The nanobody covered a mixed surface of helix and loop on a type II toxin-antitoxin system HicA family toxin from Pelistega suis. Near its centre lay the toxin's Phe32 and the chain-ending Gly87, Ile88 and Ile89. The helix bearing Glu5, Tyr8, Glu9 and Arg12 formed one flank, and the loop bearing Ser53, Arg54 and Tyr55 formed another.

Target sequence: MSTIEKLYERLRKIPPPKDFKFEQLITLLTHFGCSLHEQRGGSSHKYFIFNSSRYGIVRLDMAKPHPSSNLKPYQIKAALLFINKYGII

Starting nanobody: QVKLEESGGGSVQAGGSLRLSCAASGHISSFRAMGWFRQVPGKEREGVARIYLSSGFRWYADSVRDRFTISQDNAKNTVYLQMNSLKLEDTAIYYCTLSSRFGPLFPEDVDVWGQGTQVTVSS

Structure prediction before any mutation:
């Protein structure tokens, strides 16, 4: 099982992992064709862009968590909904 | 031109199993994913399972996860769908597919379609 497959399977776990890093989500989503962008001014607010065949350009907004980079449960849920709705993986 | 030929469809009672096969005639190296869609009459074709040809990564729709298994025989350009614990709602025409994109979830994501094979699950 590849590193990317392990990341995806961890993201999908129930209950959600408490130690899934924002950087690991970047690795996962960019591997499957999303691009990462920042709001102007260097804020912690990021967004992922995907070009869906059916919906056109779609985005997932996400703030890097603080003080650790561990994703919160609602962020993991939002990422999974985004992946599933638009067929990213 | 690549062509896809499905086999192994048929009728089975609920709780039973079937194994679908799909053979590609031609070179498939330009594609990313080989897999299966299904269609219930009156509904849009939906993705069921796929395998990524370069990595072997396997994806399943939530409705079939843990019941269906996709596998591959690289020497013959063939994929298989083992369908266990079949339910009435699994009744559909099953289409073998090839796609050049990640996450081919919608019919417009598919580059090559097979002819389809009927799977019928009865009580």
């Amino acid at each position: 099982m590849s590193t990317i497959e392990k990341l995806y399977e961890r993201l999908r776990k129930i209950p959600p992992p408490k130690d899934f890093k924002f950087e690991q989500l970047i690795t996962l989503l960019t591997h499957f064709g999303c691009s990462l962008h920042e709001q102007r001014g260097g804020s912690s607010h990021k967004y992922f862009i995907f070009n869906s065949s059916r919906y056109g350009i779609v985005r997932l907004d996400m703030a890097k968590p603080h003080p650790s980079s561990n994703l919160k449960p609602y962020q993991i849920k939002a990422a999974l909904l985004f992946i599933n709705k638009y067929g990213i993986i | 031109q690549v062509k896809l030929e499905e086999s192994g469809g048929g009728s089975v009672q609920a709780g039973g199993s079937l194994r679908l096969s799909c053979a590609a005639s031609g070179h498939i190296s330009s594609f990313r994913a080989m897999g299966w869609f299904r269609q219930v009459p009156g509904k849009e074709r939906e993705g069921v399972a796929r395998i990524y040809l370069s990595s072997g990564f396997r994806w399943y729709a939530d409705s079939v996860r843990d019941r269906f298994t996709i596998s591959q025989d690289n020497a013959k350009n063939t994929v298989y769908l083992q369908m266990n614990s079949l339910k009435l709602e699994d009744t559909a025409i099953y289409y073998c597919t090839l796609s050049s994109r990640f996450g081919p979830l919608f019919p417009e994501d598919v580059d090559v379609w097979g002819q389809g094979t009927q799977v019928t699950v009865s009580s």

Numbering runs sequentially along each chain, not by an antibody scheme. All structures and binding changes came from computational prediction, not measurement. Each candidate was made from, and compared with, the template: the best design up to that point.

## Candidate 1: G103T + E108D

In the binder's CDR3, Gly103 grazed the target's Gly87, Ile88 and Ile89, while Glu108 formed a salt bridge with target Arg54. Taken together, the mutations appeared to disfavor predicted binding strongly. The model could not place the variant reliably, so no new contacts could explain the loss.

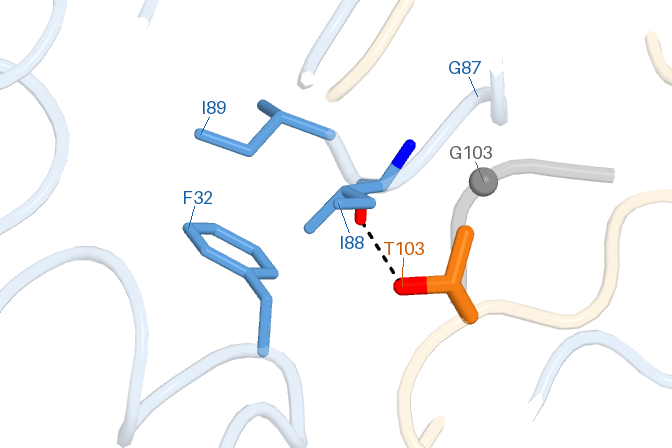
G103T beside target Phe32 and Gly87 to Ile89, with the old side chain gray, the new one orange and target residues blue. Here and below, any dashes link polar atoms that lie close in one sampled model; only those that persist from model to model count as bonds in the text.

## Candidate 2: G103Y + E108S

The same glycine by the target's tail and glutamate by its Arg54 became tyrosine and serine. This pushed predicted binding sharply downward. Again no dependable complex emerged. Tyrosine may have been too bulky, and serine had no charge to offer the arginine.

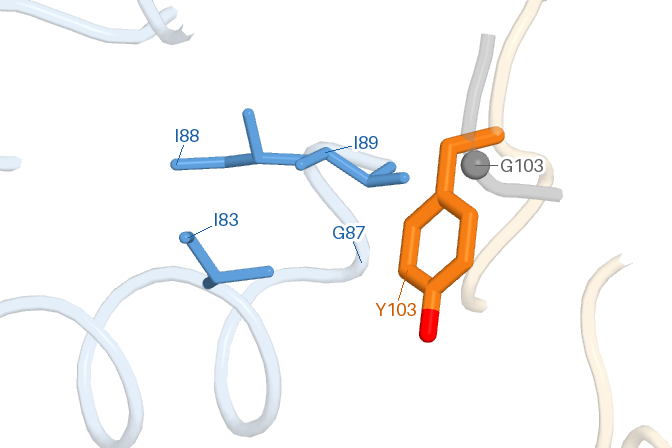
G103Y, laid onto the earlier design's pose, near target Ile83 and Gly87 to Ile89.

## Candidate 3: G103L + L105V

Gly103 was mutated along with its CDR3 neighbor Leu105, which rested against target Gly87. Against the template, predicted binding was much weaker. Leu103 reached the target's Phe32, Ile88 and Ile89, and Val105 still met Gly87, but the binder's Arg65 left target Arg12. Added hydrophobic contact was evidently not enough, and the contacts did not reveal why.

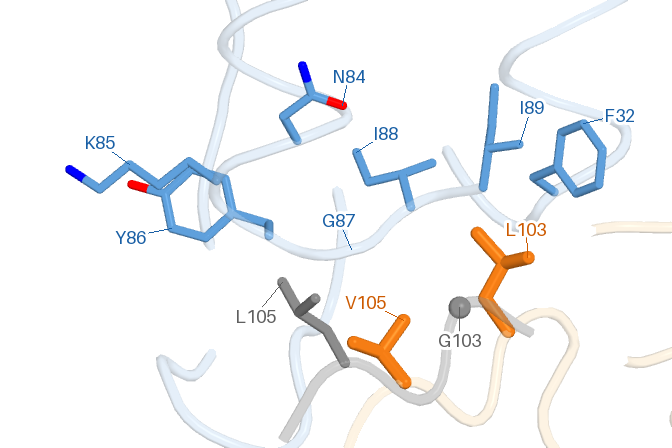
G103L + L105V near target Phe32 and Asn84 to Ile89.

## Candidate 4: R58H + F106I

Arg58 in CDR2 only brushed target Glu5, whereas Phe106 in CDR3 lay against target Arg54 and Tyr55. The short version: likely far worse binding. The variant had no trustworthy placement. An aromatic face suits both arginine and tyrosine, and isoleucine may have been a poor substitute, though R58H could also have contributed.

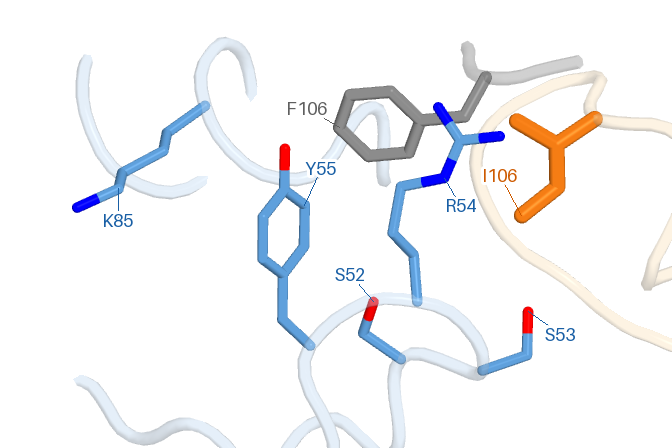
F106I near target Ser52 to Tyr55 and Lys85.

## Candidate 5: G103S + L105S

Gly103 and Leu105, both beside the target's tail, became serines. The variant was predicted to bind more avidly than the template, and it became the new template.

Ser103 hydrogen-bonded to the backbone of target Phe32 and Ile88 and nestled against Phe50 and Ile88. Ser105 bonded to the backbone of target Gly87. The binder's Phe106 gained target Tyr86, while its Arg101 released Asn51 and Ser53. The likely lesson was that this hydrophobic-looking patch also exposed main-chain polar groups, which small hydroxyl side chains could satisfy. Neither serine could be credited alone.

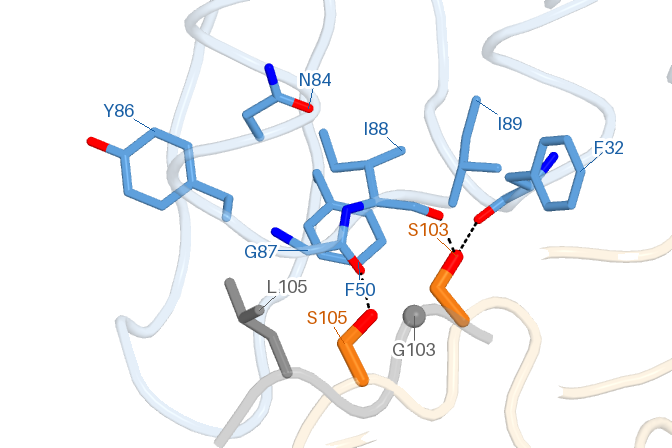
G103S + L105S among target Phe32, Phe50 and Tyr86 to Ile89.

## Candidate 6: R50T + F106S

Arg50 in CDR2 hydrogen-bonded to the backbone of target Ile89, and Phe106 covered target Arg54, Tyr55 and Tyr86. So mutated, the binder was expected to bind far less strongly. No credible binding geometry was found. Two long side chains had been shortened at once, probably removing support at separate sites.

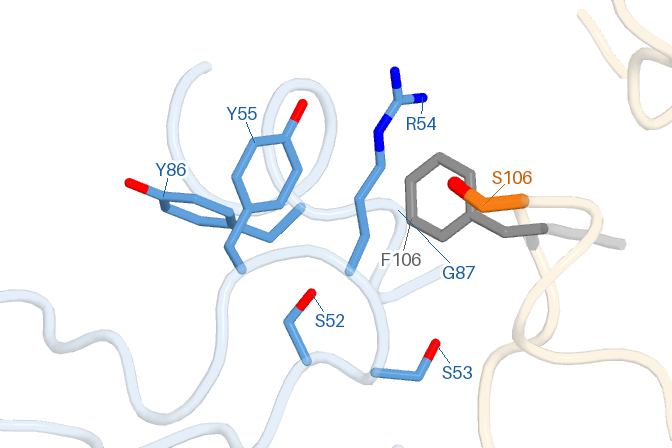
F106S near target Ser52 to Tyr55, Tyr86 and Gly87.

## Candidate 7: R50N + S55T

Arg50, the partner of target Ile89, was replaced together with CDR2's Ser55, which skimmed target Ser2 and His31. As a pair, these appeared to disfavor predicted binding heavily. Neither new residue kept a consistent contact, and Ser103 lost its bond to target Phe32, although Arg101 regained Asn51 and Ser53. Asparagine was probably too short to stand in for arginine.

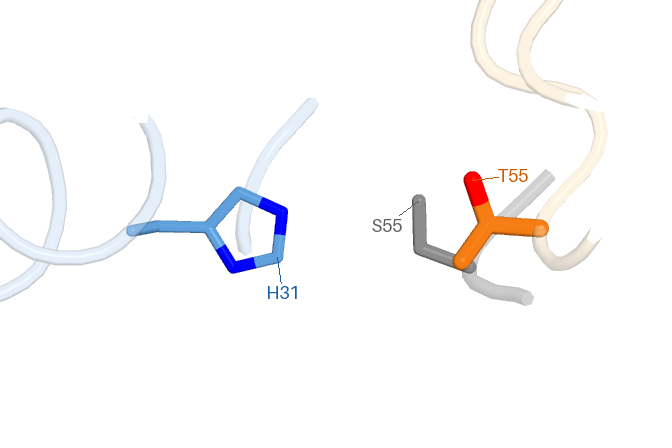
S55T beside target His31.

## Candidate 8: S55D + F102P

Ser55 lay at the fringe of target Ser2 and His31, and CDR3's Phe102 leaned on target Phe32 and Gly33. The mutations pushed predicted binding upward, and both were carried forward into a new template.

Asp55 settled against target Ser2, and Pro102 preserved the contacts of the larger ring. The binder's Arg32 gained a bond to the backbone of target His31, and Phe106 reached Gly87, while Trp59 and Ser103 lost backbone bonds to Ile89 and Ile88, respectively. Proline may have stiffened the loop, and aspartate may have suited the start of the target's first helix, where negative charge is generally favorable.

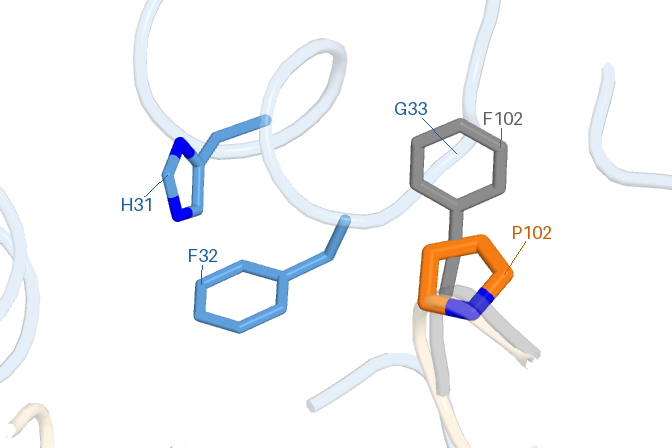
F102P against target His31, Phe32 and Gly33.

## Candidate 9: D55S + S103G

Asp55, against target Ser2, and Ser103, bonded to the backbone of target Phe32, reverted to their starting identities. Relative to the template, predicted binding was far weaker. Both positions retained only glancing contact. At least one of the two side chains therefore seemed to matter, and the vanished hydrogen bond offered a plausible cause.

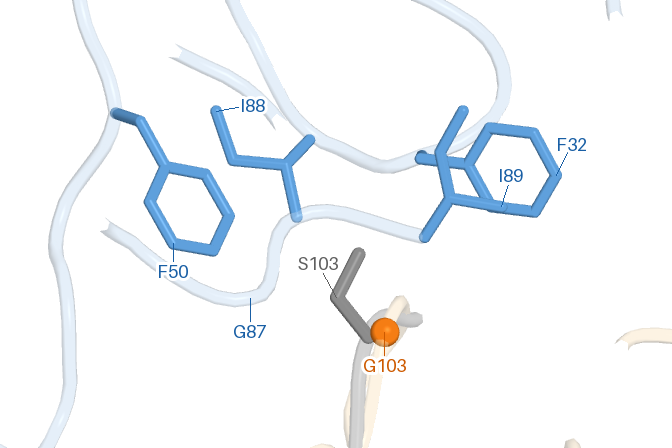
S103G near target Phe32, Phe50 and Gly87 to Ile89.

## Candidate 10: D55T + S105T

Threonine replaced both Asp55, next to target Ser2, and Ser105, bonded to target Gly87. In short, the prediction was much worse binding. Thr105 kept the bond, but Thr55 hardly met the target. Ser103 traded its bond to target Phe32 for bonds to Gly87 and Ile88, and Arg65 lost target Glu9 and Arg12. The added methyl at 105 or the missing charge at 55 may have shifted the fit.

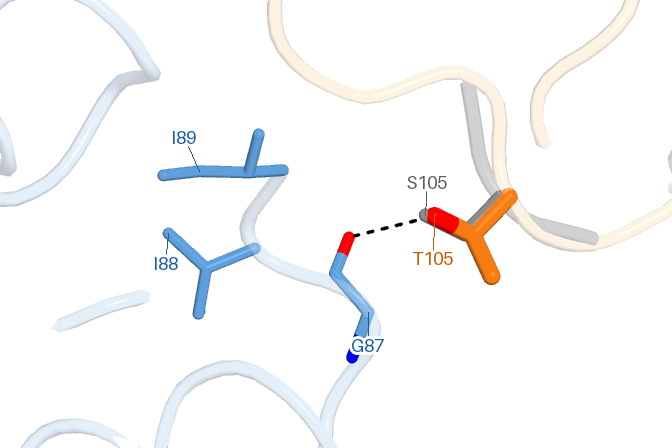
S105T beside target Gly87, Ile88 and Ile89.

## Candidate 11: R50Y + E108Q

Arg50 held the backbone of target Ile89, and Glu108 paired with target Arg54. The variant was likely, by the model, to bind much less avidly than the template. Tyr50 and Gln108 made only marginal contact, and the binder's Phe57 and Arg65 lost target Tyr8 and Glu9, respectively. Glutamine resembles glutamate in shape but cannot form a salt bridge, so the lost charges at either position were reasonable suspects.

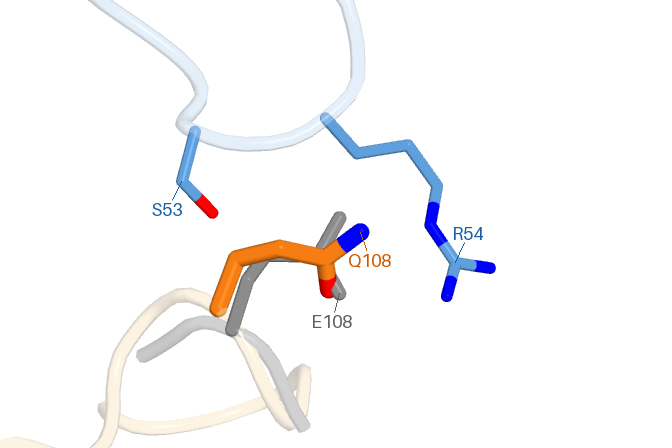
E108Q near target Ser53 and Arg54.

## Candidate 12: F57I + F106P

Phe57 in CDR2 sat among target Ile4, Glu5, Tyr8, Phe32 and Ile89, while Phe106 spanned target Arg54, Tyr55, Tyr86 and Gly87. With these mutations, the binder was predicted to attach far less strongly. Its position on the target became uncertain, plausibly because two broad aromatic contacts had been removed together.

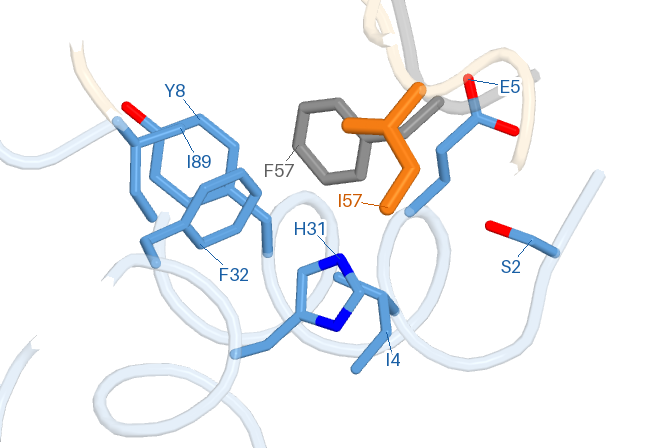
F57I near target Ile4, Glu5, Tyr8, Phe32 and Ile89.

## Candidate 13: D55S + S105L

Asp55 at target Ser2 and Ser105 at target Gly87 returned to the starting residues. Jointly, the reversions appeared to disfavor predicted binding markedly. Ser55 found a hydrogen bond to target His31, but Leu105 touched Gly87 without bonding to it. Arg50 also lost target Ile89, and Arg65 lost Glu9 and Arg12. This was consistent with a small polar residue fitting 105 better, although D55S confounded the comparison.

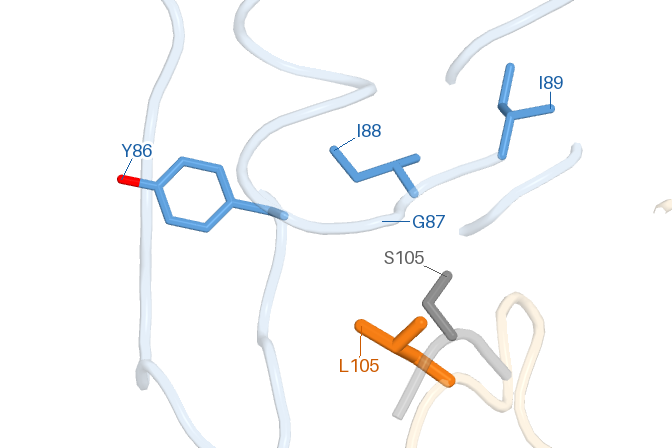
S105L beside target Tyr86 to Ile89.

## Candidate 14: F57I + R58Y

Phe57 bridged the target's first helix, Phe32 and Ile89, and in this template Arg58 formed a salt bridge with target Glu5. The mutations drove predicted binding steeply downward. Ile57 kept target Ile4, Glu5 and Phe32 but fell short of Tyr8 and Ile89, while Tyr58 merely brushed Glu5. Arg65 also disengaged, suggesting a loosening along the whole helix.

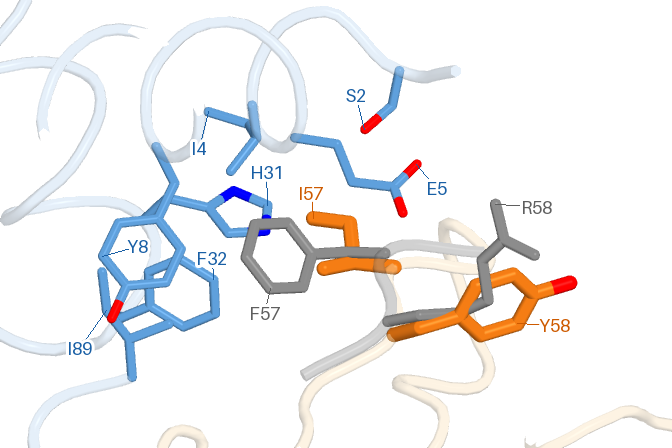
F57I + R58Y near target Ile4, Glu5, Tyr8, Phe32 and Ile89.

## Candidate 15: R50H + S103T

Arg50 and Ser103 bonded to the target's backbone at Ile89 and Phe32, respectively. Compared with the template, predicted binding was weaker. His50 had no lasting contact. Thr103 touched target Phe32 and Ile89 and bonded to the backbone of Ile88 instead, while Trp59 recovered its bond to Ile89. These substitute bonds may explain why the loss was more moderate than with other replacements of Arg50.

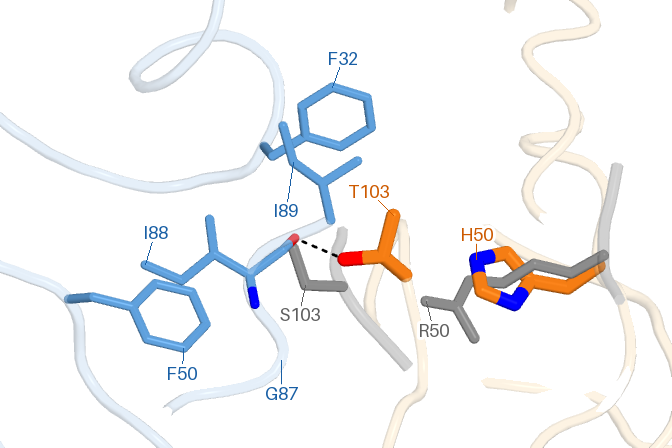
S103T + R50H near target Phe32, Phe50 and Gly87 to Ile89.

## Candidate 16: R50M + S105N

Arg50 and Ser105 gripped the backbone of the target's tail at Ile89 and Gly87. The forecast was much poorer binding. Met50 made no stable contact, and Asn105 kept the bond to Gly87 but lost the close packing. Ser103 switched its bond from target Phe32 to Gly87. Methionine offered length without a hydrogen-bond donor, which probably accounted for part of the loss.

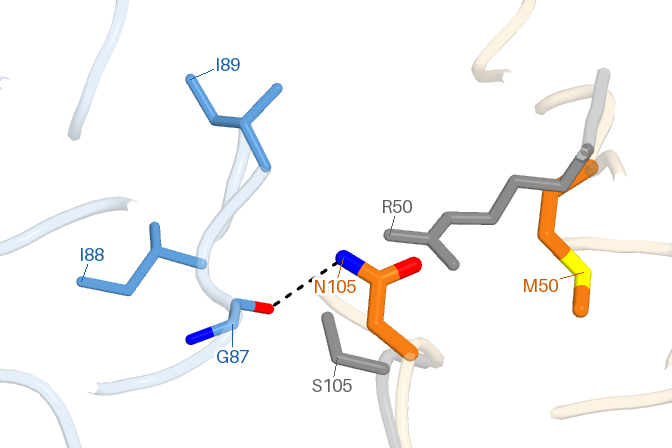
S105N + R50M beside target Gly87, Ile88 and Ile89.

## Candidate 17: P102F + D109E

Pro102 lay against target Phe32 and Gly33, and CDR3's Asp109 hydrogen-bonded to target Ser53. The variant was expected to bind far less avidly than the template. Glu109 kept its bond, but Phe102 touched only Phe32. Ser103 lost target Phe32 and Phe50, and the binder's Arg32 lost His31. Proline may have helped position the neighboring serine, though D109E could not be excluded as the cause.

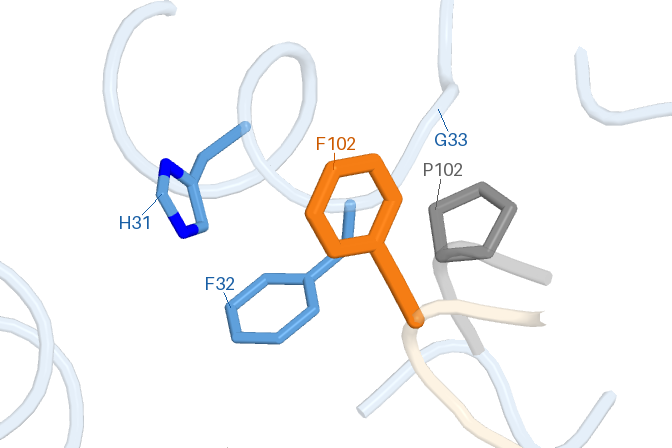
P102F against target His31, Phe32 and Gly33.

## The resulting design

The best design was candidate 8, carrying S55D + F102P + G103S + L105S. It was predicted to bind far better than the starting nanobody, with a confidently modelled interface.

Final sequence: QVKLEESGGGSVQAGGSLRLSCAASGHISSFRAMGWFRQVPGKEREGVARIYLSDGFRWYADSVRDRFTISQDNAKNTVYLQMNSLKLEDTAIYYCTLSSRPSPSFPEDVDVWGQGTQVTVSS

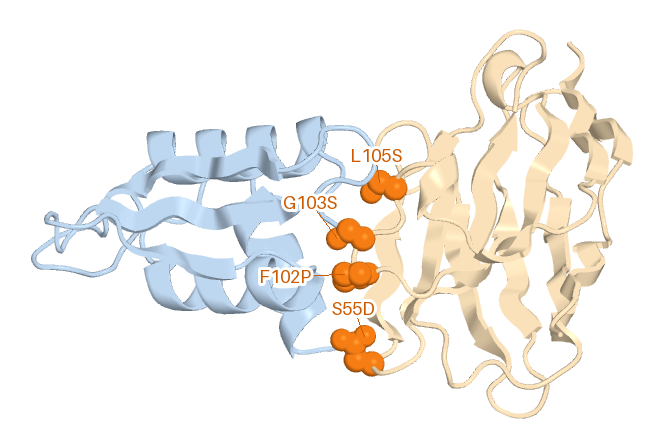
The final complex, with the target pale blue, the binder pale orange and side chains that differ from the start as orange spheres.

Because mutations always came in pairs, preferences at single positions remained inferences. At the centre, the predictions favored small hydrogen-bonding side chains facing the target's backbone: Ser103 at Phe32 and Ser105 at Gly87, with the long donor Arg50 reaching Ile89. They favored compact Pro102 against target Phe32 and Gly33, and Asp55 beside target Ser2.

Around this core, they favored keeping the binder's aromatic Phe57 between the first helix and Ile89, and Phe106 against the Arg54 loop. Complementary charges lined the rim: binder Glu108 and the unmutated Glu44 met target Arg54, Arg58 met Glu5, and the unmutated Asp62 and Arg65 met Arg12 and Glu9. Binder Asp109 added a hydrogen bond to target Ser53.

The predictions argued against replacing Arg50 or either anchoring phenylalanine, shortening or neutralizing Glu108, and putting anything larger than serine at 103 or 105.